# Substitutions in a nanobody against a DUF6597 domain-containing protein

The target is a DUF6597 domain-containing protein from Bacteroidota, possibly a single domain of it. The site consists of strands and loops bearing hydrophobic and charged side chains.

Target sequence: MSKYQISYLSKRPLARLNPLIESIWMVTNDAEQSIDGIILPDGKIDLFLFLDEQDHFEIFISGICDEPIRKPAFPKSRMFAVSFYPTAAEYLFKQSFADLRNKRHVFETHFIGFAKRI

Starting nanobody: QVQLVESGGGLVQAGGSLRLSCAASGFTLSNALVWWYRQAPGKEREWVAAIYTGNGSTWYADSVKGRFTISRDNAKNTVYLQMNSLKPEDTAVYYCNVDLGPGRYLYDDYWGQGTQVTVSA

In silico complex, binder last:
């Protein structure tokens, strides 16, 4: 059916987290080629964690999106996502995400490197 | 064997209407992002409308807003493009394109063969 070696997993959060987190999901590309994909908008704040087998590690946050977002699945990589309800994300991260509507913020390389090493 | 078949193209006078259909077979349009693209001679292919079949959300290019309407009939496994107030600049081959995948990540895509729309002045 699918012509690609992509896997998708989705889990509901623990019940007490339901008011804060809508879903936790992961995309894995086991292929040697990049695959162009689209993330469907859901009106949430998404925290993404990207990993590949060359120890490239990125964390980024996407604001509220009302358009489909083109996001490649790079070769031999995984992308984890936590989809927060917007008010919960603002509470947990102590900031507004209004200026990130249909945008994303990649954390600084220094910060990402520090987090990867811990 | 995934197939997309467009139909409903033809010749129409400016100001007229046409309804395009994109019928899917070999898969179900239950969680799909369906696009209509068009390509005029000498121009790059451009999207004009999209619909997410899971919840019916729609998107339109500025050039067609208020004139074109995309819709779905999940029971018939078909997506429609109603084109009203047609202009000569709408002349193009119209293509149906589908992105498929589980959940929120759609990565498997298919194209139809296209249907010609010609709008005479």
């Amino acid at each position: 059916m699918s012509k690609y070696q992509i896997s998708y997993l989705s889990k509901r959060p623990l019940a007490r987290l339901n008011p804060l987190i809508e879903s936790i999901w992961m995309v894995t590309n086991d292929a040697e080629q990049s695959i162009d994909g689209i993330i469907l908008p859901d009106g949430k704040i998404d925290l993404f964690l990207f990993l590949d087998e060359q120890d490239h590690f990125e964390i980024f946050i996407s604001g509220i999106c009302d358009e489909p977002i083109r996001k490649p699945a790079f070769p031999k990589s995984r992308m984890f996502a936590v989809s927060f309800y917007p008010t919960a994300a603002e509470y947990l991260f102590k900031q507004s995400f209004a200026d990130l509507r249909n945008k994303r913020h990649v954390f600084e390389t220094h910060f990402i490197g520090f987090a990867k090493r811990i | 064997q995934v197939q997309l078949v467009e139909s409903g193209g033809g010749l129409v006078q400016a100001g007229g209407s046409l309804r395009l259909s994109c019928a899917a077979s070999g898969f179900t349009l239950s969680n799909a992002l369906v696009w209509w693209y068009r390509q005029a001679p000498g121009k790059e292919r451009e999207w004009v409308a999209a619909i997410y079949t899971g919840n019916g959300s729609t998107w339109y290019a500025d050039s067609v807003k208020g004139r074109f309407t995309i819709s779905r009939d999940n029971a018939k496994n078909t997506v429609y493009l109603q084109m009203n107030s047609l202009k000569p600049e709408d002349t193009a081959v119209y293509y149906c394109n589908v992105d498929l995948g589980p959940g929120r990540y759609l990565y498997d895509d298919y194209w139809g063969q296209g249907t010609q729309v010609t709008v005479s002045a």

All structures and outcomes here are computed predictions, not assay measurements. Each trial modifies the reference, the best design so far, and is compared with it. Numbering is sequential along each chain, and residues belong to the nanobody unless marked as the target's.

## Trial 1: G103T/L106K

In CDR3, G103 grazes target Y8 and L40, while L106 rests on target L40 and shares a backbone hydrogen bond with target I38. With threonine and lysine here, the variant ranks far lower. It cannot be placed reliably, perhaps because threonine crowds the loop or lysine brings charge to a hydrophobic patch.

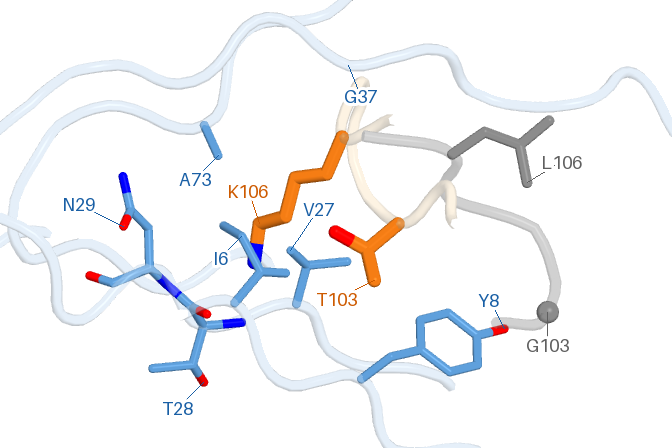
G103T/L106K laid onto the reference pose near target Y8, V27 and G37, with old side chains gray, new ones orange and target residues blue. Here and below, any dashes link polar atoms that lie close in one sampled model; the text follows the consensus of the predictions, so the two can differ.

## Trial 2: D99N

D99 in CDR3, which lies against target I38, becomes asparagine. Predicted affinity is higher, and D99N enters the reference. The contact is unchanged, so the likely benefit is the removal of a negative charge beside a hydrophobic side chain.

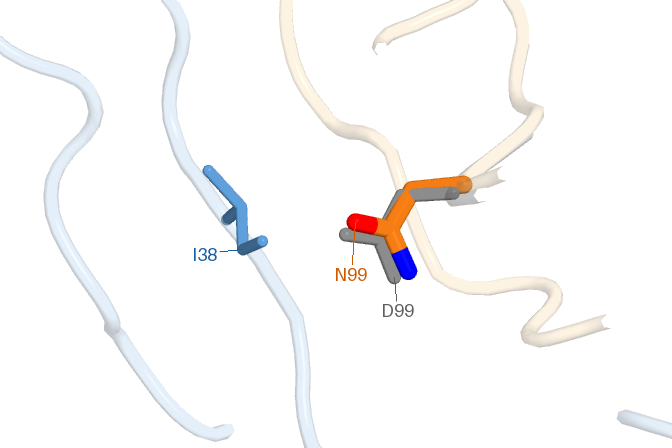
D99N beside target I38.

## Trial 3: P102W

Tryptophan replaces P102, a CDR3 residue touching target Y8. The variant is expected to be a weaker binder and is dropped. W102 still meets target Y8, while Y105 no longer does. The indole may be too bulky, though the contacts alone do not establish the cause.

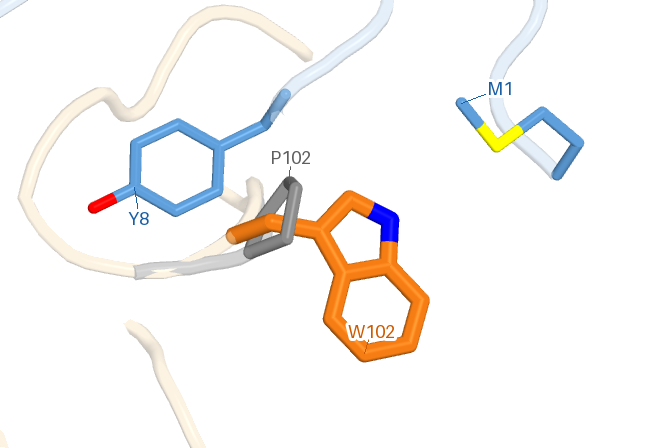
P102W with target M1 and Y8.

## Trial 4: Y105F/Y107L

In CDR3, Y105 nestles among target Y8, V27, G37, I38, I39, A73 and M79, hydrogen bonding to the backbone of target K71 and A73. Y107 leans on target Y4 and I6. Substituting both makes predicted affinity far lower, and no dependable pose emerges. Phenylalanine lacks the hydroxyl for those bonds and leucine offers less surface than a ring, so either loss may matter.

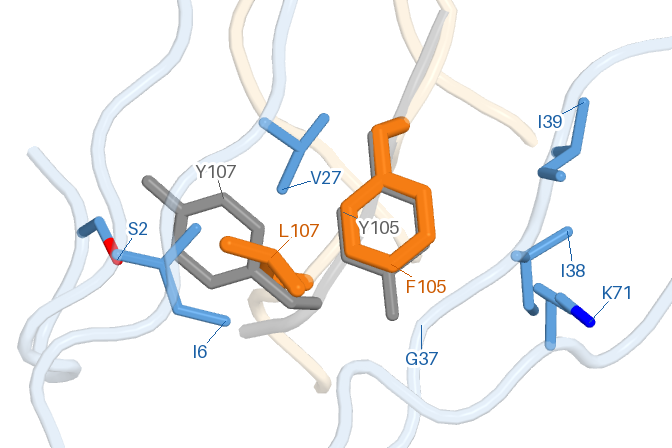
Y105F/Y107L with target I6, V27, I38, I39 and K71.

## Trial 5: L106M/D108M

Methionines replace L106, which contacts target I38 and L40, and D108, a CDR3 residue hydrogen bonded to target S2. Predicted affinity is essentially unchanged, so the reference stays. M106 preserves leucine's contacts, M108 trades the hydrogen bond for contact with target Y4, and Y105 leaves target Y8. These differences may be minor or may cancel.

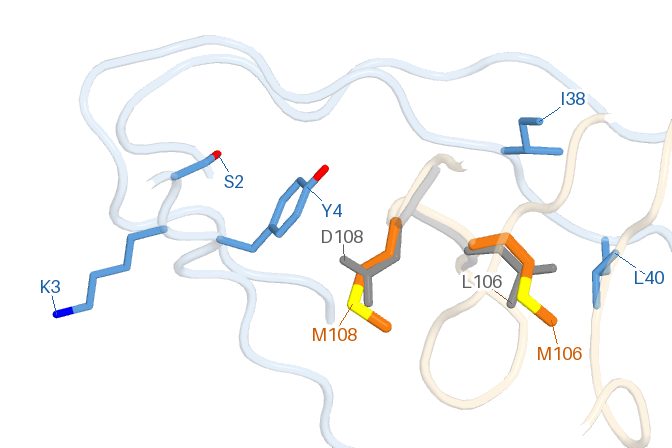
L106M/D108M with target S2, Y4, I38 and L40.

## Trial 6: R104N/L106E

R104 in CDR3 forms salt bridges with target D42 and D46, lies against target W25, and hydrogen bonds with target Y8, L40 and S83. It becomes asparagine, while L106, on target L40, becomes glutamate. The pair ranks far lower, leaving the binding mode uncertain. Asparagine cannot form the salt bridges, and glutamate probably suits neither the hydrophobic patch nor the acidic one nearby.

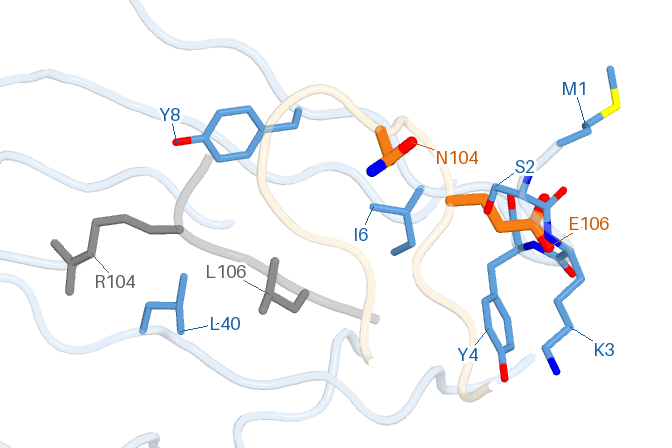
R104N/L106E laid onto the reference pose, with target Y4, I6, Y8 and L40.

## Trial 7: R104Y/D108H

Tyrosine replaces R104, the partner of target D42 and D46, and histidine replaces D108, which bonds to target S2. This is expected to be a much weaker binder, with no reliable pose. Loss of arginine's positive charge is the likelier cause, although the histidine's effect is not isolated.

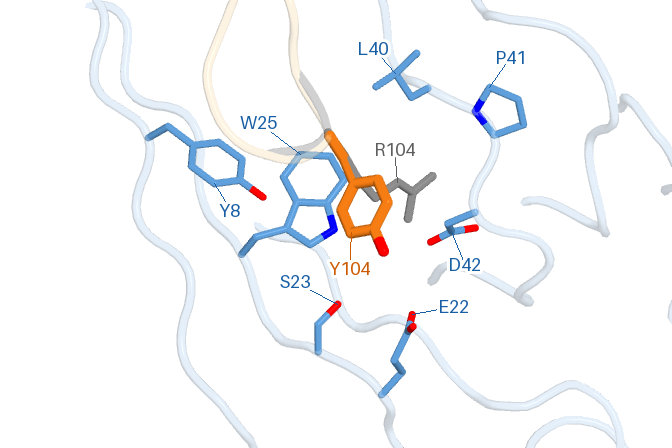
R104Y with target Y8, W25, L40 and D42.

## Trial 8: P102A/Y105N

Smaller residues replace P102, on target Y8, and Y105, in the pocket around target V27, I39 and A73. The variant ranks lower. A102 keeps its contact, but N105 touches only target Y8, W25 and V27 and loses tyrosine's hydrogen bonds. Y107 moves from target Y4 toward target V27 and D36, and R104 loses its backbone bond to target Y8. The loop appears to rearrange around an underfilled pocket.

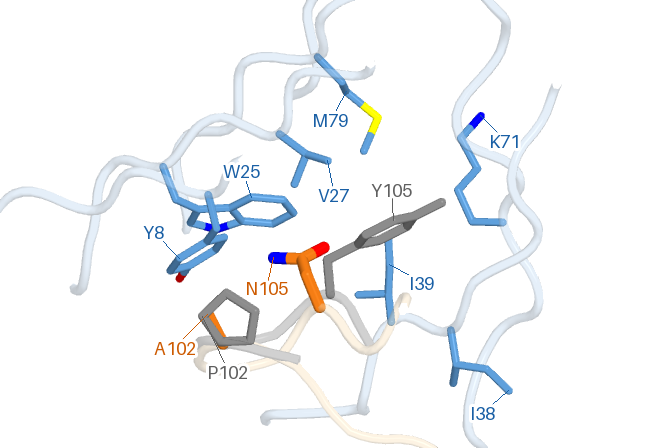
P102A/Y105N with target Y8, W25, V27 and I39.

## Trial 9: L106F/D109S

L106, against target L40, becomes phenylalanine, and D109, a CDR3 residue without a consistent target partner, becomes serine. The variant is expected to be a stronger binder, and both substitutions join the reference. F106 retains leucine's contacts and S109 remains unengaged, while W59 gains contact with target L40 and Y107 with target I35. The ring may cover the hydrophobic patch better, but removing a negative charge could also help.

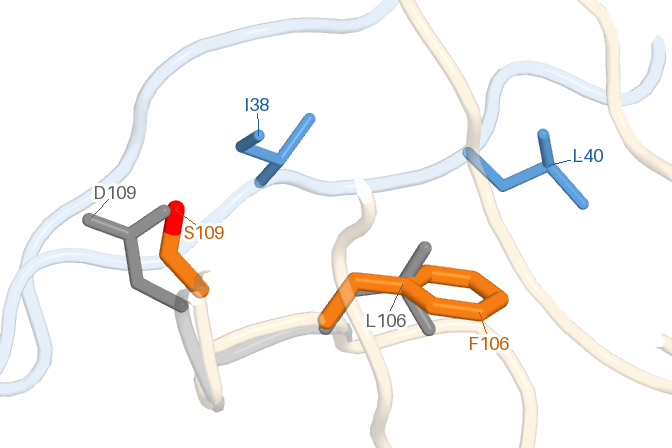
L106F/D109S with target I38 and L40.

## Trial 10: L33E/W59Y

L33 in CDR1 touches target I38 and P68. W59 in CDR2 spans target L40, P41, E67 and P68 and hydrogen bonds to the backbone of target D66. With glutamate and tyrosine in their places, predicted affinity is far lower and the pose is unresolved. Burying a charge at 33 and shrinking the ring at 59 are both plausible costs.

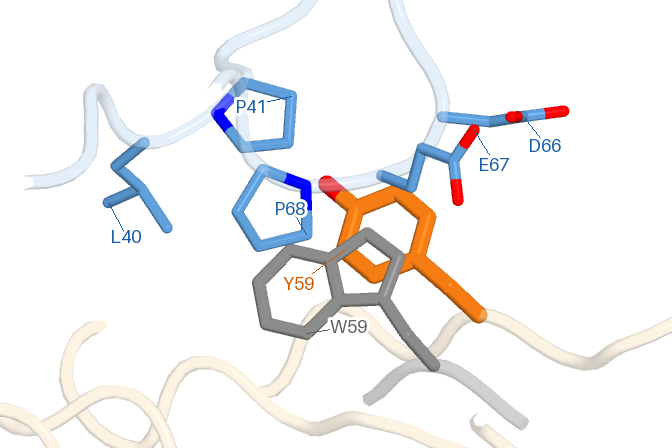
W59Y with target L40, P41, D66, E67 and P68.

## Trial 11: Y52D/N99A

Y52 in CDR2 rests on target L40, whereas N99 now only brushes target I38. Changing them to aspartate and alanine gives a design that ranks far lower and has no trustworthy placement. Exchanging an aromatic ring for a charge beside target L40 probably hurts, though alanine may contribute.

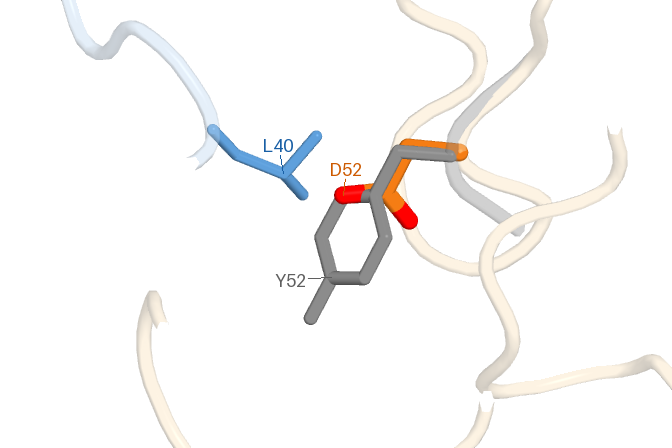
Y52D beside target L40.

## Trial 12: P102I/F106Y

Isoleucine replaces P102 at target Y8, and tyrosine replaces F106 at target I38 and L40. The variant ranks higher and becomes the reference. Both new residues keep the old contacts, and Y105 loses touch with target Y8, so the contacts do not explain the gain. Neither substitution can be credited alone.

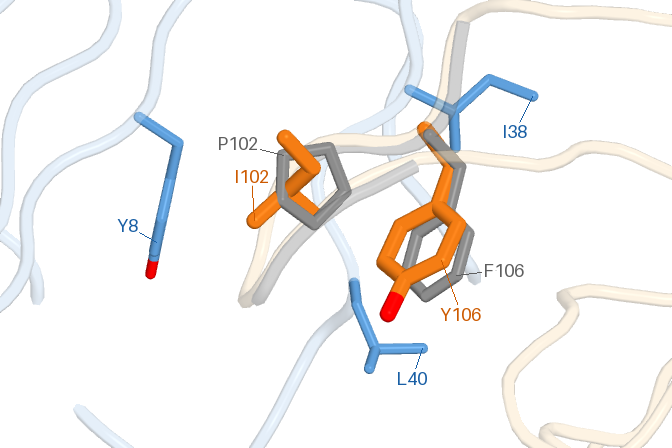
P102I/F106Y with target Y8, I38 and L40.

## Trial 13: W59H/S109Y

W59, covering target L40, P41, E67 and P68, becomes histidine, and S109, just reaching target Y4, becomes tyrosine. Predicted affinity is much lower. The pose shifts: H59 has no lasting contact, Y109 remains marginal, and L33 and W35 lose target P68. D108 gains a backbone bond with target D36 but brings like charges together. Histidine is probably too small and polar to anchor this side of the interface.

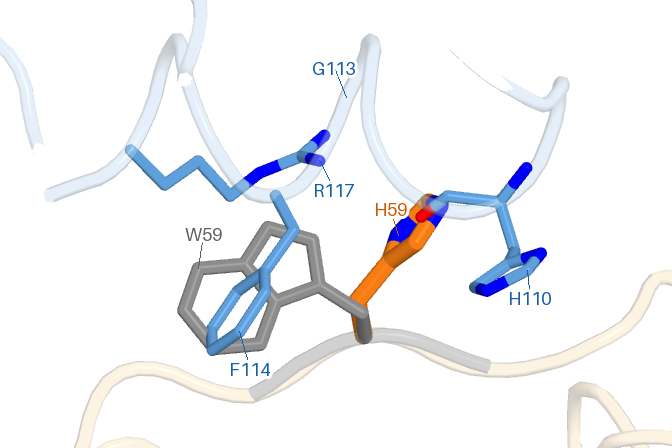
W59H with the old binder laid onto the new pose, showing target H110, G113, F114 and R117.

## Trial 14: I102Y/R104P

Tyrosine takes the place of I102 on target Y8, and proline that of R104 at target D42 and D46. The design ranks far lower, without a credible pose. Proline lacks both arginine's charge and a backbone NH, so it likely disrupts the salt bridges and backbone pairing together. A large ring at 102 may add to the cost.

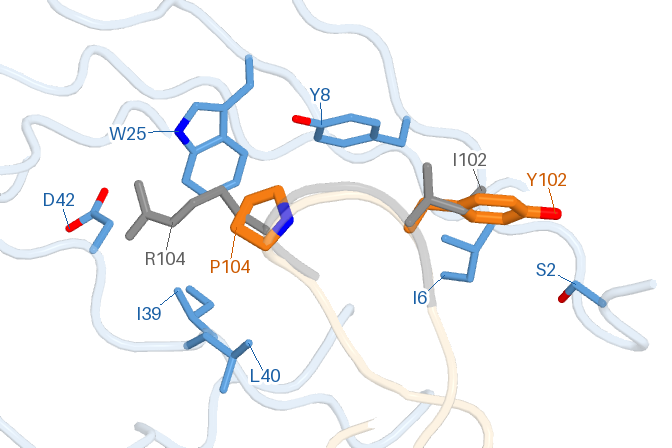
I102Y/R104P with target Y8, W25, L40 and D42.

## Trial 15: L33R/I102A

L33, against target I38 and P68, becomes arginine, and I102, against target Y8, becomes alanine. A much weaker binder is expected, and its position is uncertain. As with glutamate earlier, a charge at 33 probably suits these nonpolar neighbours poorly, and alanine also offers less surface to target Y8.

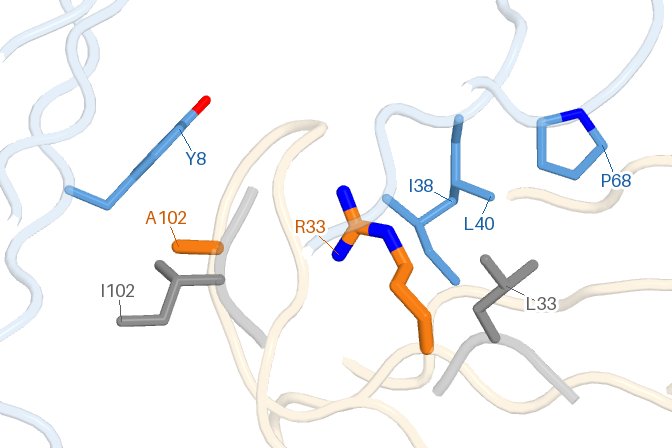
L33R/I102A with target Y8, I38, L40 and P68.

## Trial 16: G103S/Y107V

Serine replaces G103, which skims target Y8 and L40, and valine replaces Y107, which covers target Y4, I6 and I35. Predicted affinity is far lower, and no pose is well supported. The loop may need glycine's flexibility, or valine may be too short to span the patch.

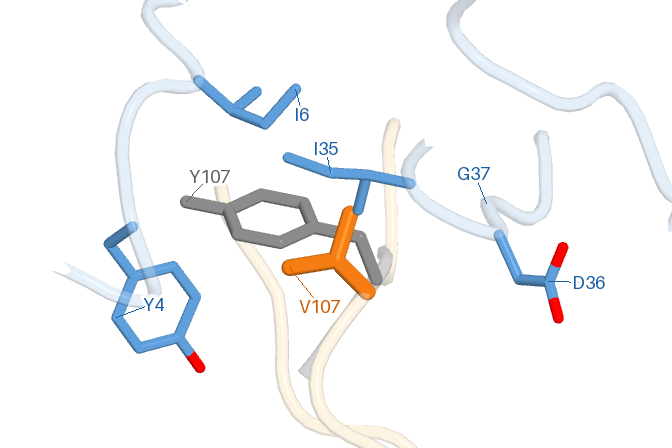
Y107V with target Y4, I6 and I35.

## Final design: D99N/P102I/L106Y/D109S

The best design is the reference from trial 12. It ranks far higher than the starting nanobody, and its interface is predicted with moderate confidence.

Final nanobody: QVQLVESGGGLVQAGGSLRLSCAASGFTLSNALVWWYRQAPGKEREWVAAIYTGNGSTWYADSVKGRFTISRDNAKNTVYLQMNSLKPEDTAVYYCNVNLGIGRYYYDSYWGQGTQVTVSA

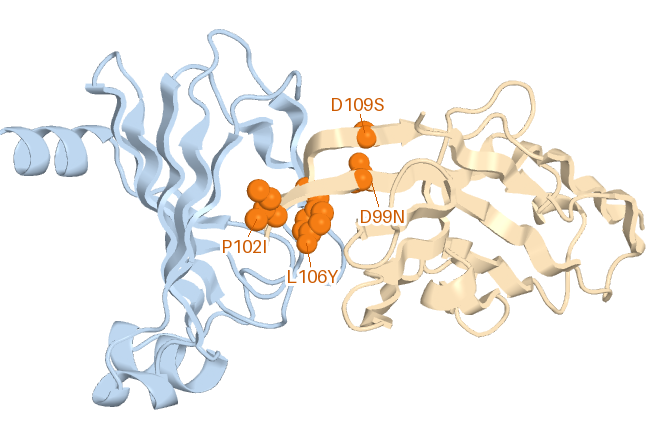
The final complex, with the target pale blue, the nanobody pale orange and the side chains that differ from the start as orange spheres.

## What the predictions favor

CDR3 carries most of the modelled interface. The predictions favor arginine at 104 to pair with target D42 and D46, and tyrosine at 105 to fill the pocket by target V27 and I39 and bond to the target backbone. They also favor an aromatic residue at 106 over target L40, and keeping G103 and Y107. Position 102 accommodates proline or isoleucine, and neutral asparagine is preferred to aspartate at 99.

Outside CDR3, the favored designs keep L33, Y52 and W59 as hydrophobic cover for target I38, L40 and P68. W35 also lies on this surface, and framework Y37 hydrogen bonds to target R70, but neither is varied.

Only D99N and P102W are tested alone, so the other preferences are inferred from paired substitutions. With that limit, the predictions argue against charges at 33, 52 and 106, tryptophan at 102, smaller side chains at 59, 105 and 107, and losing R104.